# Side-chain substitutions in a nanobody modelled against V-type ATP synthase subunit F

A phenylalanine on a strand, bordered by a helix and surrounded by charged side chains, marked the site examined here. The target was V-type ATP synthase subunit F from a Desulfurococcaceae archaeon, and the binder was a nanobody (VHH). Every structure was predicted, and every statement about binding was inferred from those predictions, with nothing measured.

Target sequence: MSRLPSKKDVVVIGDLSFINGFKLAGVRRFFEISEGENISELKKELGELLTKLYEDPSVGIIVIQYRFRDLIADKLQKMGREPLVVFVPSSKEASKIDVRDYYLRMIKSYLGVSIEV

Starting nanobody: EVQLLESGGGLVQPGGSLRLSCAASGRLSSKYAMGWFRQAPGKGREFVATINWKIRGLYYGDSVKGRFTISRDNSKNTAYLQMNSLRAEDTAVYYCAAFDNDGDGEMSESDVNYWGQGTQVTVSS

A model of the two together, with the target as the first chain:
């Protein structure tokens, strides 16, 4: 089984419940979106954040809670292909638990918890 | 000038929990981040966690991820570190730190603009 390349961060963006679900997966970088935030200001702040994360060479994957997809979809279309951006529904948003578990297992593999040479 | 006051340290058994607080006084901009470093006897200061003030960016050192949670109360200019599942190797003086940047990654000691005086955490059976 091939090994992953040098370790890079996974960044998780979402509301508190969403990011807490990723703490057990070994993620160490999070951005919490507070409830009640002004949508226009949130869109601006998420855009600025994404710009910074795309410029950060230590970032490998950006996981974003699915319900915030429409706020930033236009900006993502104009950005490069790395880091990889993945939209994941929360357990409350998911129609099937298997989809969320699939993404959690993929992220755990990227973080190196299942690395072999 | 910013002053940082830590509290909440103490003696706890392995597997236990503690919550540290750091109250900031003085002028902090929306670009400042707050966080913790720790220093075990005879060692350098190790990055523990940081939270920025703008969007709540949360960063954890590898040795504490999954066990520690950083949070903040903007109305009190206070950051909190909830430490769960404590181990003997978590024994250290914990220093609150403030950074004049966005706090969007692991920070070194040289990034810190202001330090607290430290609070002792001891994990011992």
């Amino acid at each position: 089984m091939s090994r992953l390349p040098s370790k890079k961060d996974v960044v998780v963006i979402g509301d508190l419940s969403f990011i807490n679900g990723f703490k057990l997966a070994g993620v160490r970088r999070f951005f919490e979106i507070s409830e009640g935030e002004n949508i226009s200001e949130l869109k601006k702040e998420l855009g600025e954040l994404l710009t910074k994360l795309y410029e950060d060479p230590s970032v490998g994957i950006i996981v974003i809670q699915y319900r915030f997809r429409d706020l930033i979809a236009d900006k993502l279309q104009k950005m490069g292909r790395e880091p990889l951006v993945v939209f994941v529904p929360s357990s409350k948003e998911a129609s099937k638990i298997d989809v969320r578990d699939y993404y959690l297992r993929m992220i755990k593999s990227y973080l190196g918890v299942s690395i072999e040479v | 000038e910013v002053q940082l006051l830590e509290s909440g340290g103490g003696l706890v058994q392995p597997g236990g929990s503690l919550r540290l607080s750091c109250a900031a006084s003085g002028r902090l901009s929306s670009k400042y981040a707050m966080g913790w470093f720790r220093q075990a006897p005879g060692k350098g200061r190790e990055f523990v966690a940081t939270i920025n003030w703008k969007i709540r960016g949360l960063y954890y050192g590898d040795s504490v991820k999954g066990r520690f949670t950083i949070s903040r109360d903007n109305s009190k200019n206070t950051a909190y570190l909830q430490m769960n599942s404590l181990r003997a190797e978590d024994t250290a003086v914990y220093y609150c730190a403030a950074f004049d940047n966005d706090g969007d990654g692991e920070m070194s000691e040289s990034d810190v603009n202001y330090w607290g005086q430290g609070t002792q955490v001891t994990v011992s059976s």

Numbering ran sequentially along each chain and followed no antibody scheme. In the starting model, binder Arg56, Leu58 and Tyr60 formed main-chain hydrogen bonds with target Glu32, Phe30 and Arg28, respectively. Binder Ile55 rested against target Phe31, Glu45 and Leu49, while Asp102 and Asp104 of CDR3 formed salt bridges with target Lys52. Each candidate was made from, and compared with, the best design at that point, called the parent.

## 1. L58W

The CDR2 substitution L58W decreased predicted affinity and was discarded. Binder Leu58 had lain against target Phe30 while pairing with its backbone, but the tryptophan variant could not be placed reliably on the target. The indole may have been too bulky for a position where the main chains ran so close.

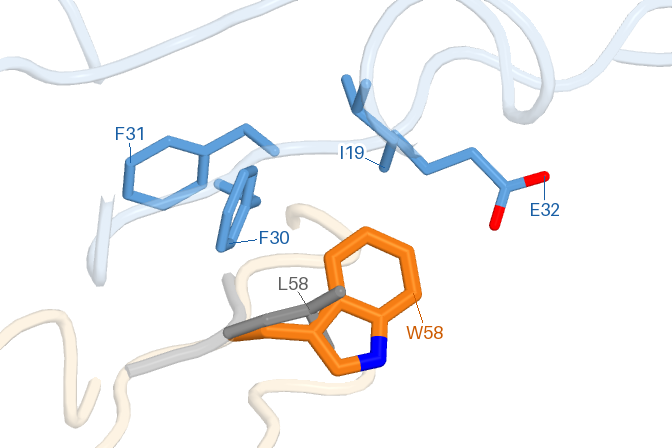
L58W near target Ile19, Phe30, Phe31 and Glu32, with the old side chain in gray, the new one in orange and target residues in blue. Dashes in these pictures mark polar contacts in a single prediction; a bond that most other predictions lack is treated as absent in the text.

## 2. R56S and D102L

Together, R56S in CDR2 and D102L in CDR3 made the nanobody less likely to bind, by the model. Binder Arg56 had formed a salt bridge with target Glu32 and a hydrogen bond with Ser34, and binder Asp102 had paired with target Lys52. No dependable pose emerged. Loss of complementary charge was a plausible cause, although the substitutions could not be judged separately. Neither was kept.

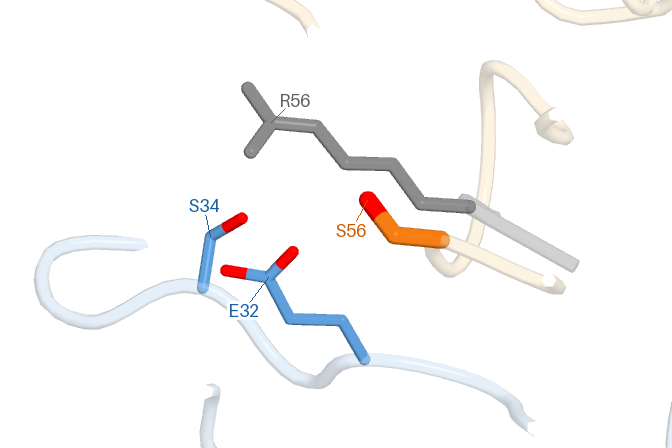
R56S beside target Glu32 and Ser34.

## 3. L58M

With L58M, predicted affinity rose, and this candidate became the parent. Binder Met58 preserved the main-chain hydrogen bond to target Phe30, but its packing shifted from Phe30 to Glu32. Elsewhere, binder Asp104 lost a backbone hydrogen bond to target Arg29. A flexible, unbranched side chain perhaps fitted along the strand more easily than leucine or tryptophan, though the contacts alone did not explain the gain.

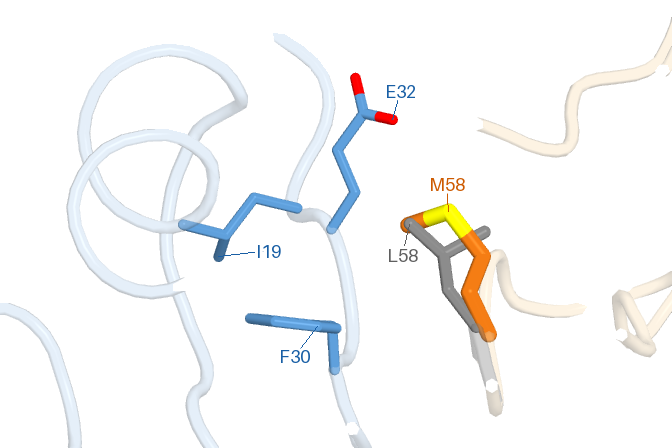
L58M with target Ile19, Phe30 and Glu32.

## 4. Y59R

Y59R in CDR2 left predicted affinity essentially unchanged, so the parent was retained. Binder Tyr59 had leaned on target Arg28 and Arg29 and hydrogen-bonded to Arg28. The new arginine still touched Arg29 but brought positive charge near both. A hydrogen bond from binder Thr69 to target Lys23 disappeared, as did a close approach of like charges between binder Asp104 and target Asp56. Costs and relief may have offset each other.

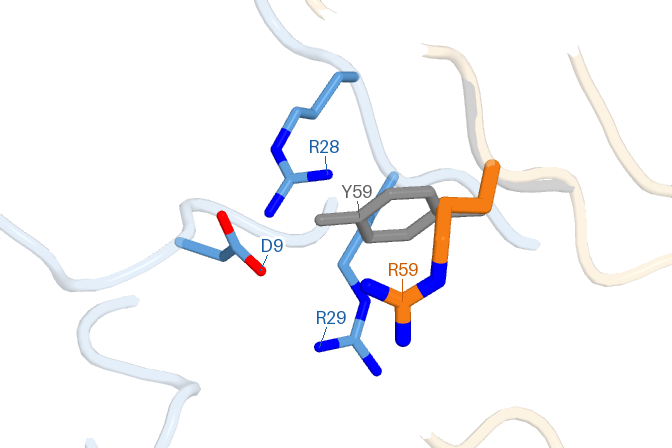
Y59R among target Asp9, Arg28 and Arg29.

## 5. K54W, G57L and Y59H

When K54W, G57L and Y59H were combined in CDR2, predicted affinity fell sharply, and the candidate was dropped. In the parent, Lys54 had formed a salt bridge with target Glu48, Gly57 had grazed target Phe30 and Phe31, and Tyr59 had engaged target Arg28 and Arg29. The variant's placement was uncertain. Either the missing charge or crowding at position 57 could have contributed, but no single substitution could be blamed.

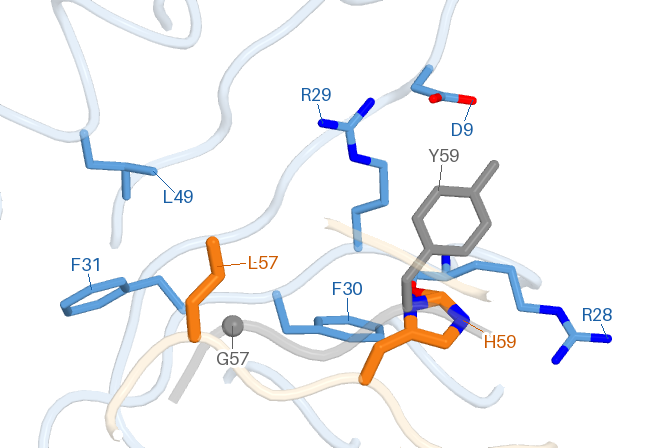
Y59H and G57L with target Asp9, Arg28, Arg29, Phe30, Phe31 and Leu49.

## 6. M58R and D104Y

The candidate carrying M58R and D104Y was inferior by the score and was set aside. It replaced the methionine lying against target Glu32 with a charged residue. It also removed the CDR3 carboxylate that had bridged to target Arg29 and Lys52, albeit close to the like-charged Asp56. Either change might have been costly, and without a trustworthy model of the complex the cause stayed open.

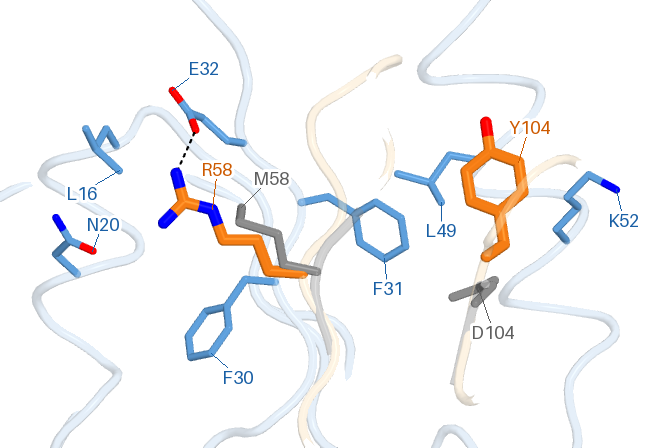
M58R and D104Y with target residues including Phe30, Phe31, Glu32, Leu49 and Lys52.

## 7. G57L, M58W and Y59H

G57L, M58W and Y59H were jointly predicted to diminish binding greatly, and none was carried forward. These consecutive CDR2 positions had run alongside target residues Arg28 to Glu32, and the variant found no convincing position there. Added bulk may have obstructed backbone pairing, a reading consistent with candidates 1 and 5, although the individual effects were unresolved.

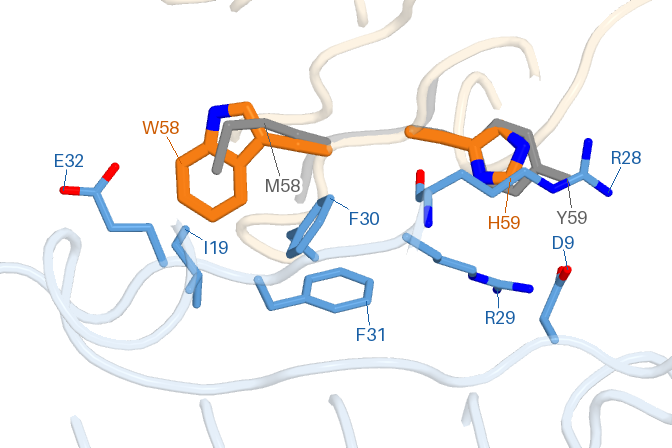
M58W and Y59H, overlaid on the parent's pose, with target Asp9, Ile19 and Arg28 through Glu32.

## 8. I55R and M58K

After I55R and M58K were introduced, predicted affinity decreased, and the parent stood. Binder Ile55 had contacted the ring of target Phe31, and binder Met58 had lain against target Glu32. The new contacts could not be assigned with confidence. Burying charged groups at these formerly nonpolar positions may have carried a desolvation cost, but neither substitution was tried alone.

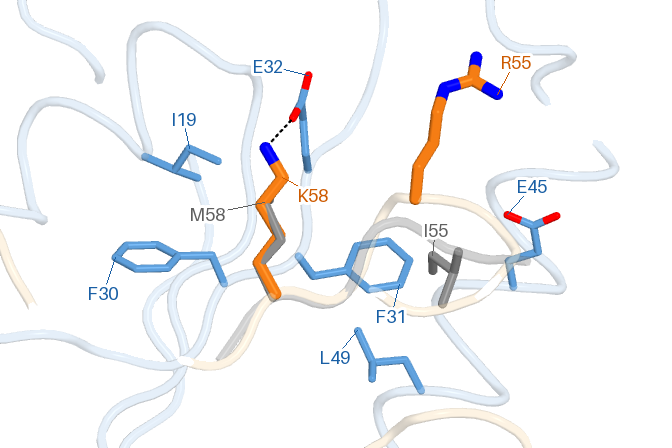
M58K and I55R with target Ile19, Phe30, Phe31, Glu32, Glu45 and Leu49.

## 9. G57M

G57M alone gave a nanobody that was less likely to bind, by the model, so glycine stayed. Binder Gly57 had only brushed target Phe30 and Phe31, yet its replacement left no well-defined complex. Glycine probably suited this position because there was little room for a side chain, or because the loop needed its backbone flexibility. Both candidates containing G57L agreed with that inference.

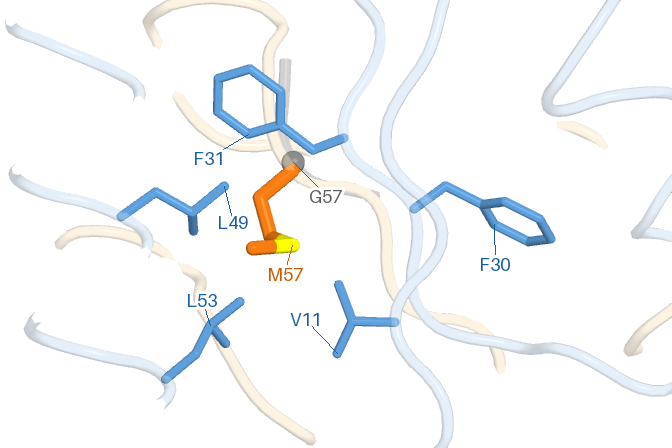
G57M near target Val11, Phe30, Phe31, Leu49 and Leu53.

## 10. D102E

The conservative CDR3 substitution D102E was about level with the parent by the score and was not adopted. Glutamate maintained the salt bridge to target Lys52. Nearby, binder Asp104 exchanged its salt bridge with target Arg29 for a backbone hydrogen bond and no longer sat close to target Asp56. Position 102 appeared to accept either length of acidic side chain.

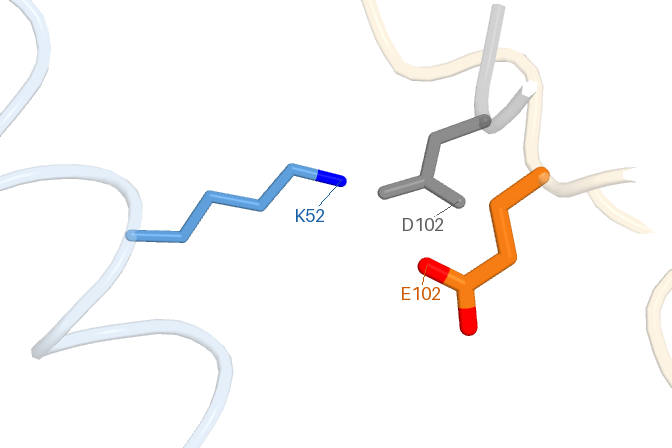
D102E beside target Lys52.

## 11. I55W

I55W in CDR2 increased predicted affinity and was carried forward. Whereas the parent's Ile55 had touched only target Phe31, tryptophan also reached Leu49 and Lys52 on the helix. Binder Met58 meanwhile lost its packing against target Glu32. The broad indole probably helped by covering nonpolar surface between strand and helix, which could include the aliphatic stem of the lysine.

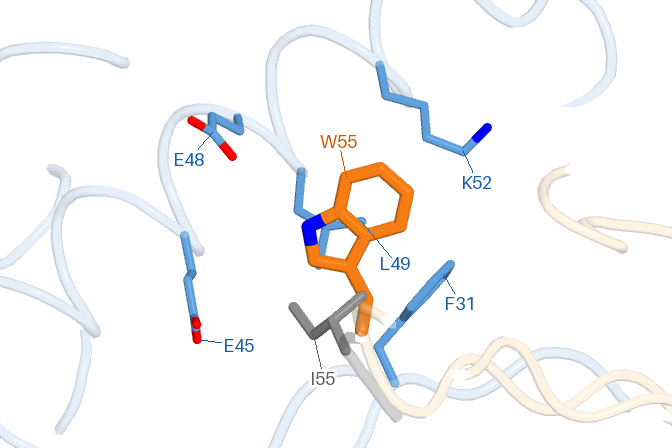
I55W with target Phe31, Glu45, Glu48, Leu49 and Lys52.

## 12. K54R and D104T

The pair K54R and D104T was predicted to boost binding and defined the new parent. Binder Lys54 had paired with target Glu48, whereas arginine, with its wider charged group, engaged both Glu45 and Glu48. Binder Thr104 gave up the aspartate's salt bridges to target Arg29 and Lys52, kept its packing against Phe31 and Lys52, and made a backbone hydrogen bond to Arg29. Binder Arg56 also recovered its main-chain hydrogen bond to target Glu32. Better charge pairing on the helix or a neutral residue beside Phe31 could each have accounted for the gain.

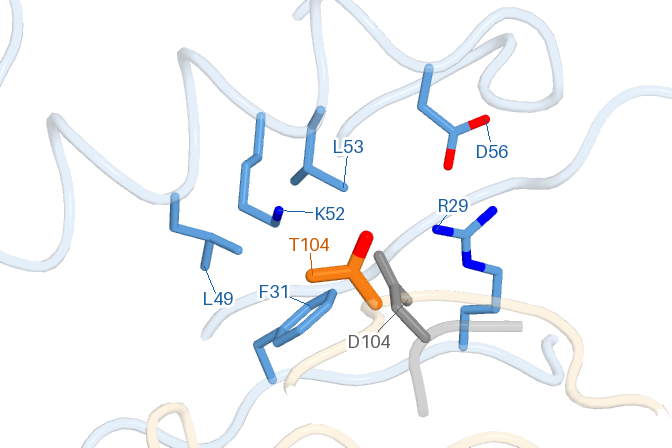
D104T with target Arg29, Phe31, Leu49, Lys52, Leu53 and Asp56.

## 13. S108L

With S108L in CDR3, predicted affinity held roughly steady, and serine was retained. Neither side chain made a lasting contact with the target, so the added hydrophobic surface apparently had nothing to cover.

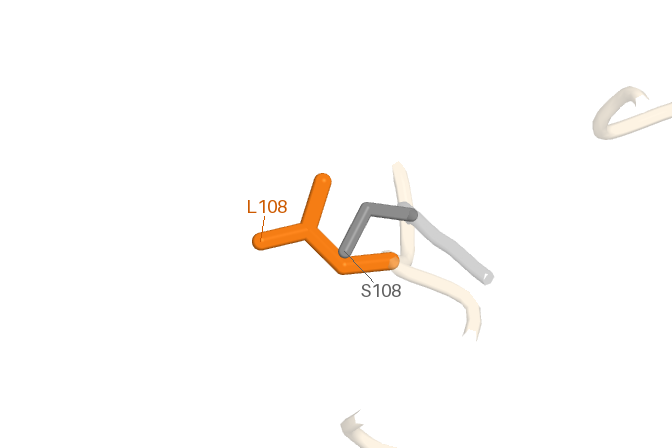
S108L, with no target residue near enough to be drawn.

## 14. A33V, G103N and S110D

Combining A33V in CDR1 with G103N and S110D in CDR3 produced a candidate that was superior by the score, and all three were kept. Binder positions 33 and 110 had no persistent target contact before or after. Asn103 lightly touched target Lys52, which the glycine had not, and binder Trp55 gained packing against target Glu45. An indirect adjustment of the loops was possible, but the contacts did not show which substitution mattered.

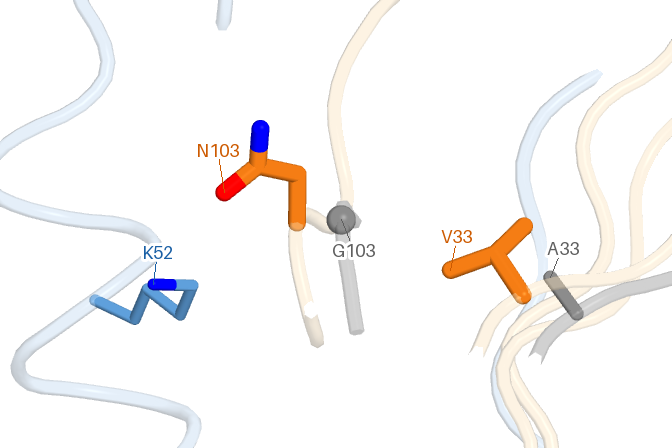
G103N and A33V with target Lys52.

## 15. S108L

Repeated in the new parent, S108L made no appreciable difference to predicted affinity and was left out. Binder position 108 again lacked any stable contact with the target, whether as serine or leucine.

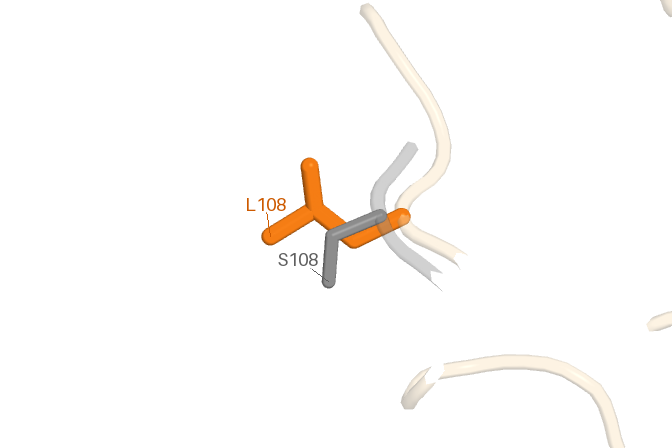
The S108L site, too far from the target for any of its residues to appear.

## The resulting design and the target's preferences

Candidate 14 was the best overall. It carried A33V, K54R, I55W, L58M, G103N, D104T and S110D, its interface was modelled with confidence, and its predicted affinity was far above that of the starting nanobody.

Final nanobody: EVQLLESGGGLVQPGGSLRLSCAASGRLSSKYVMGWFRQAPGKGREFVATINWRWRGMYYGDSVKGRFTISRDNSKNTAYLQMNSLRAEDTAVYYCAAFDNDNTGEMSEDDVNYWGQGTQVTVSS

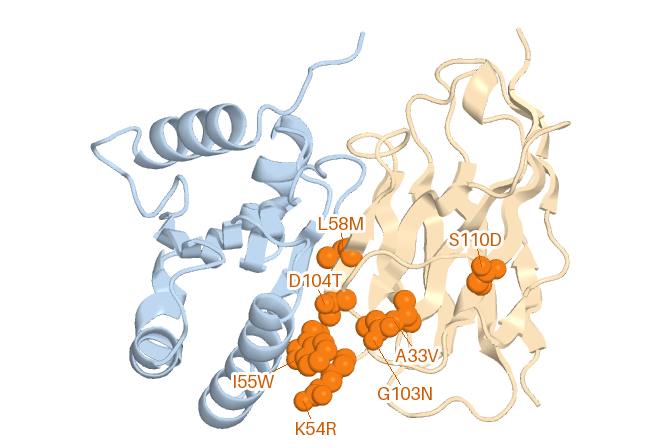
The final complex, with the target in pale blue, the binder in pale orange and side chains that differ from the start as orange spheres.

The predictions favored a binder whose backbone paired with the target's, through Arg56, Met58 and Tyr60 opposite target Glu32, Phe30 and Arg28. Within that segment they preferred glycine at position 57 and a flexible, uncharged methionine at 58. At position 55 they favored a large aromatic side chain reaching from target Phe31 to the helix bearing Glu45, Glu48, Leu49 and Lys52.

Complementary polar groups surrounded this core in the best model. Binder Arg54 faced target Glu45 and Glu48, an acid at binder position 102 faced target Lys52, and the small, neutral Thr104 of CDR3 lay against target Phe31 while hydrogen-bonding to Arg29. Binder Tyr59, Tyr60, Asp62 and Lys65 gathered around target Arg28, with Asp62 supplying the opposite charge.

The predictions disfavored a sizeable side chain at binder position 57 and tryptophan at 58. They also went against combinations that placed positive charge at 55 or 58, or that removed the charges at 56 and 102 together, although the individual effects there were not isolated. Adding hydrophobicity away from the interface, at position 108, brought no predicted benefit.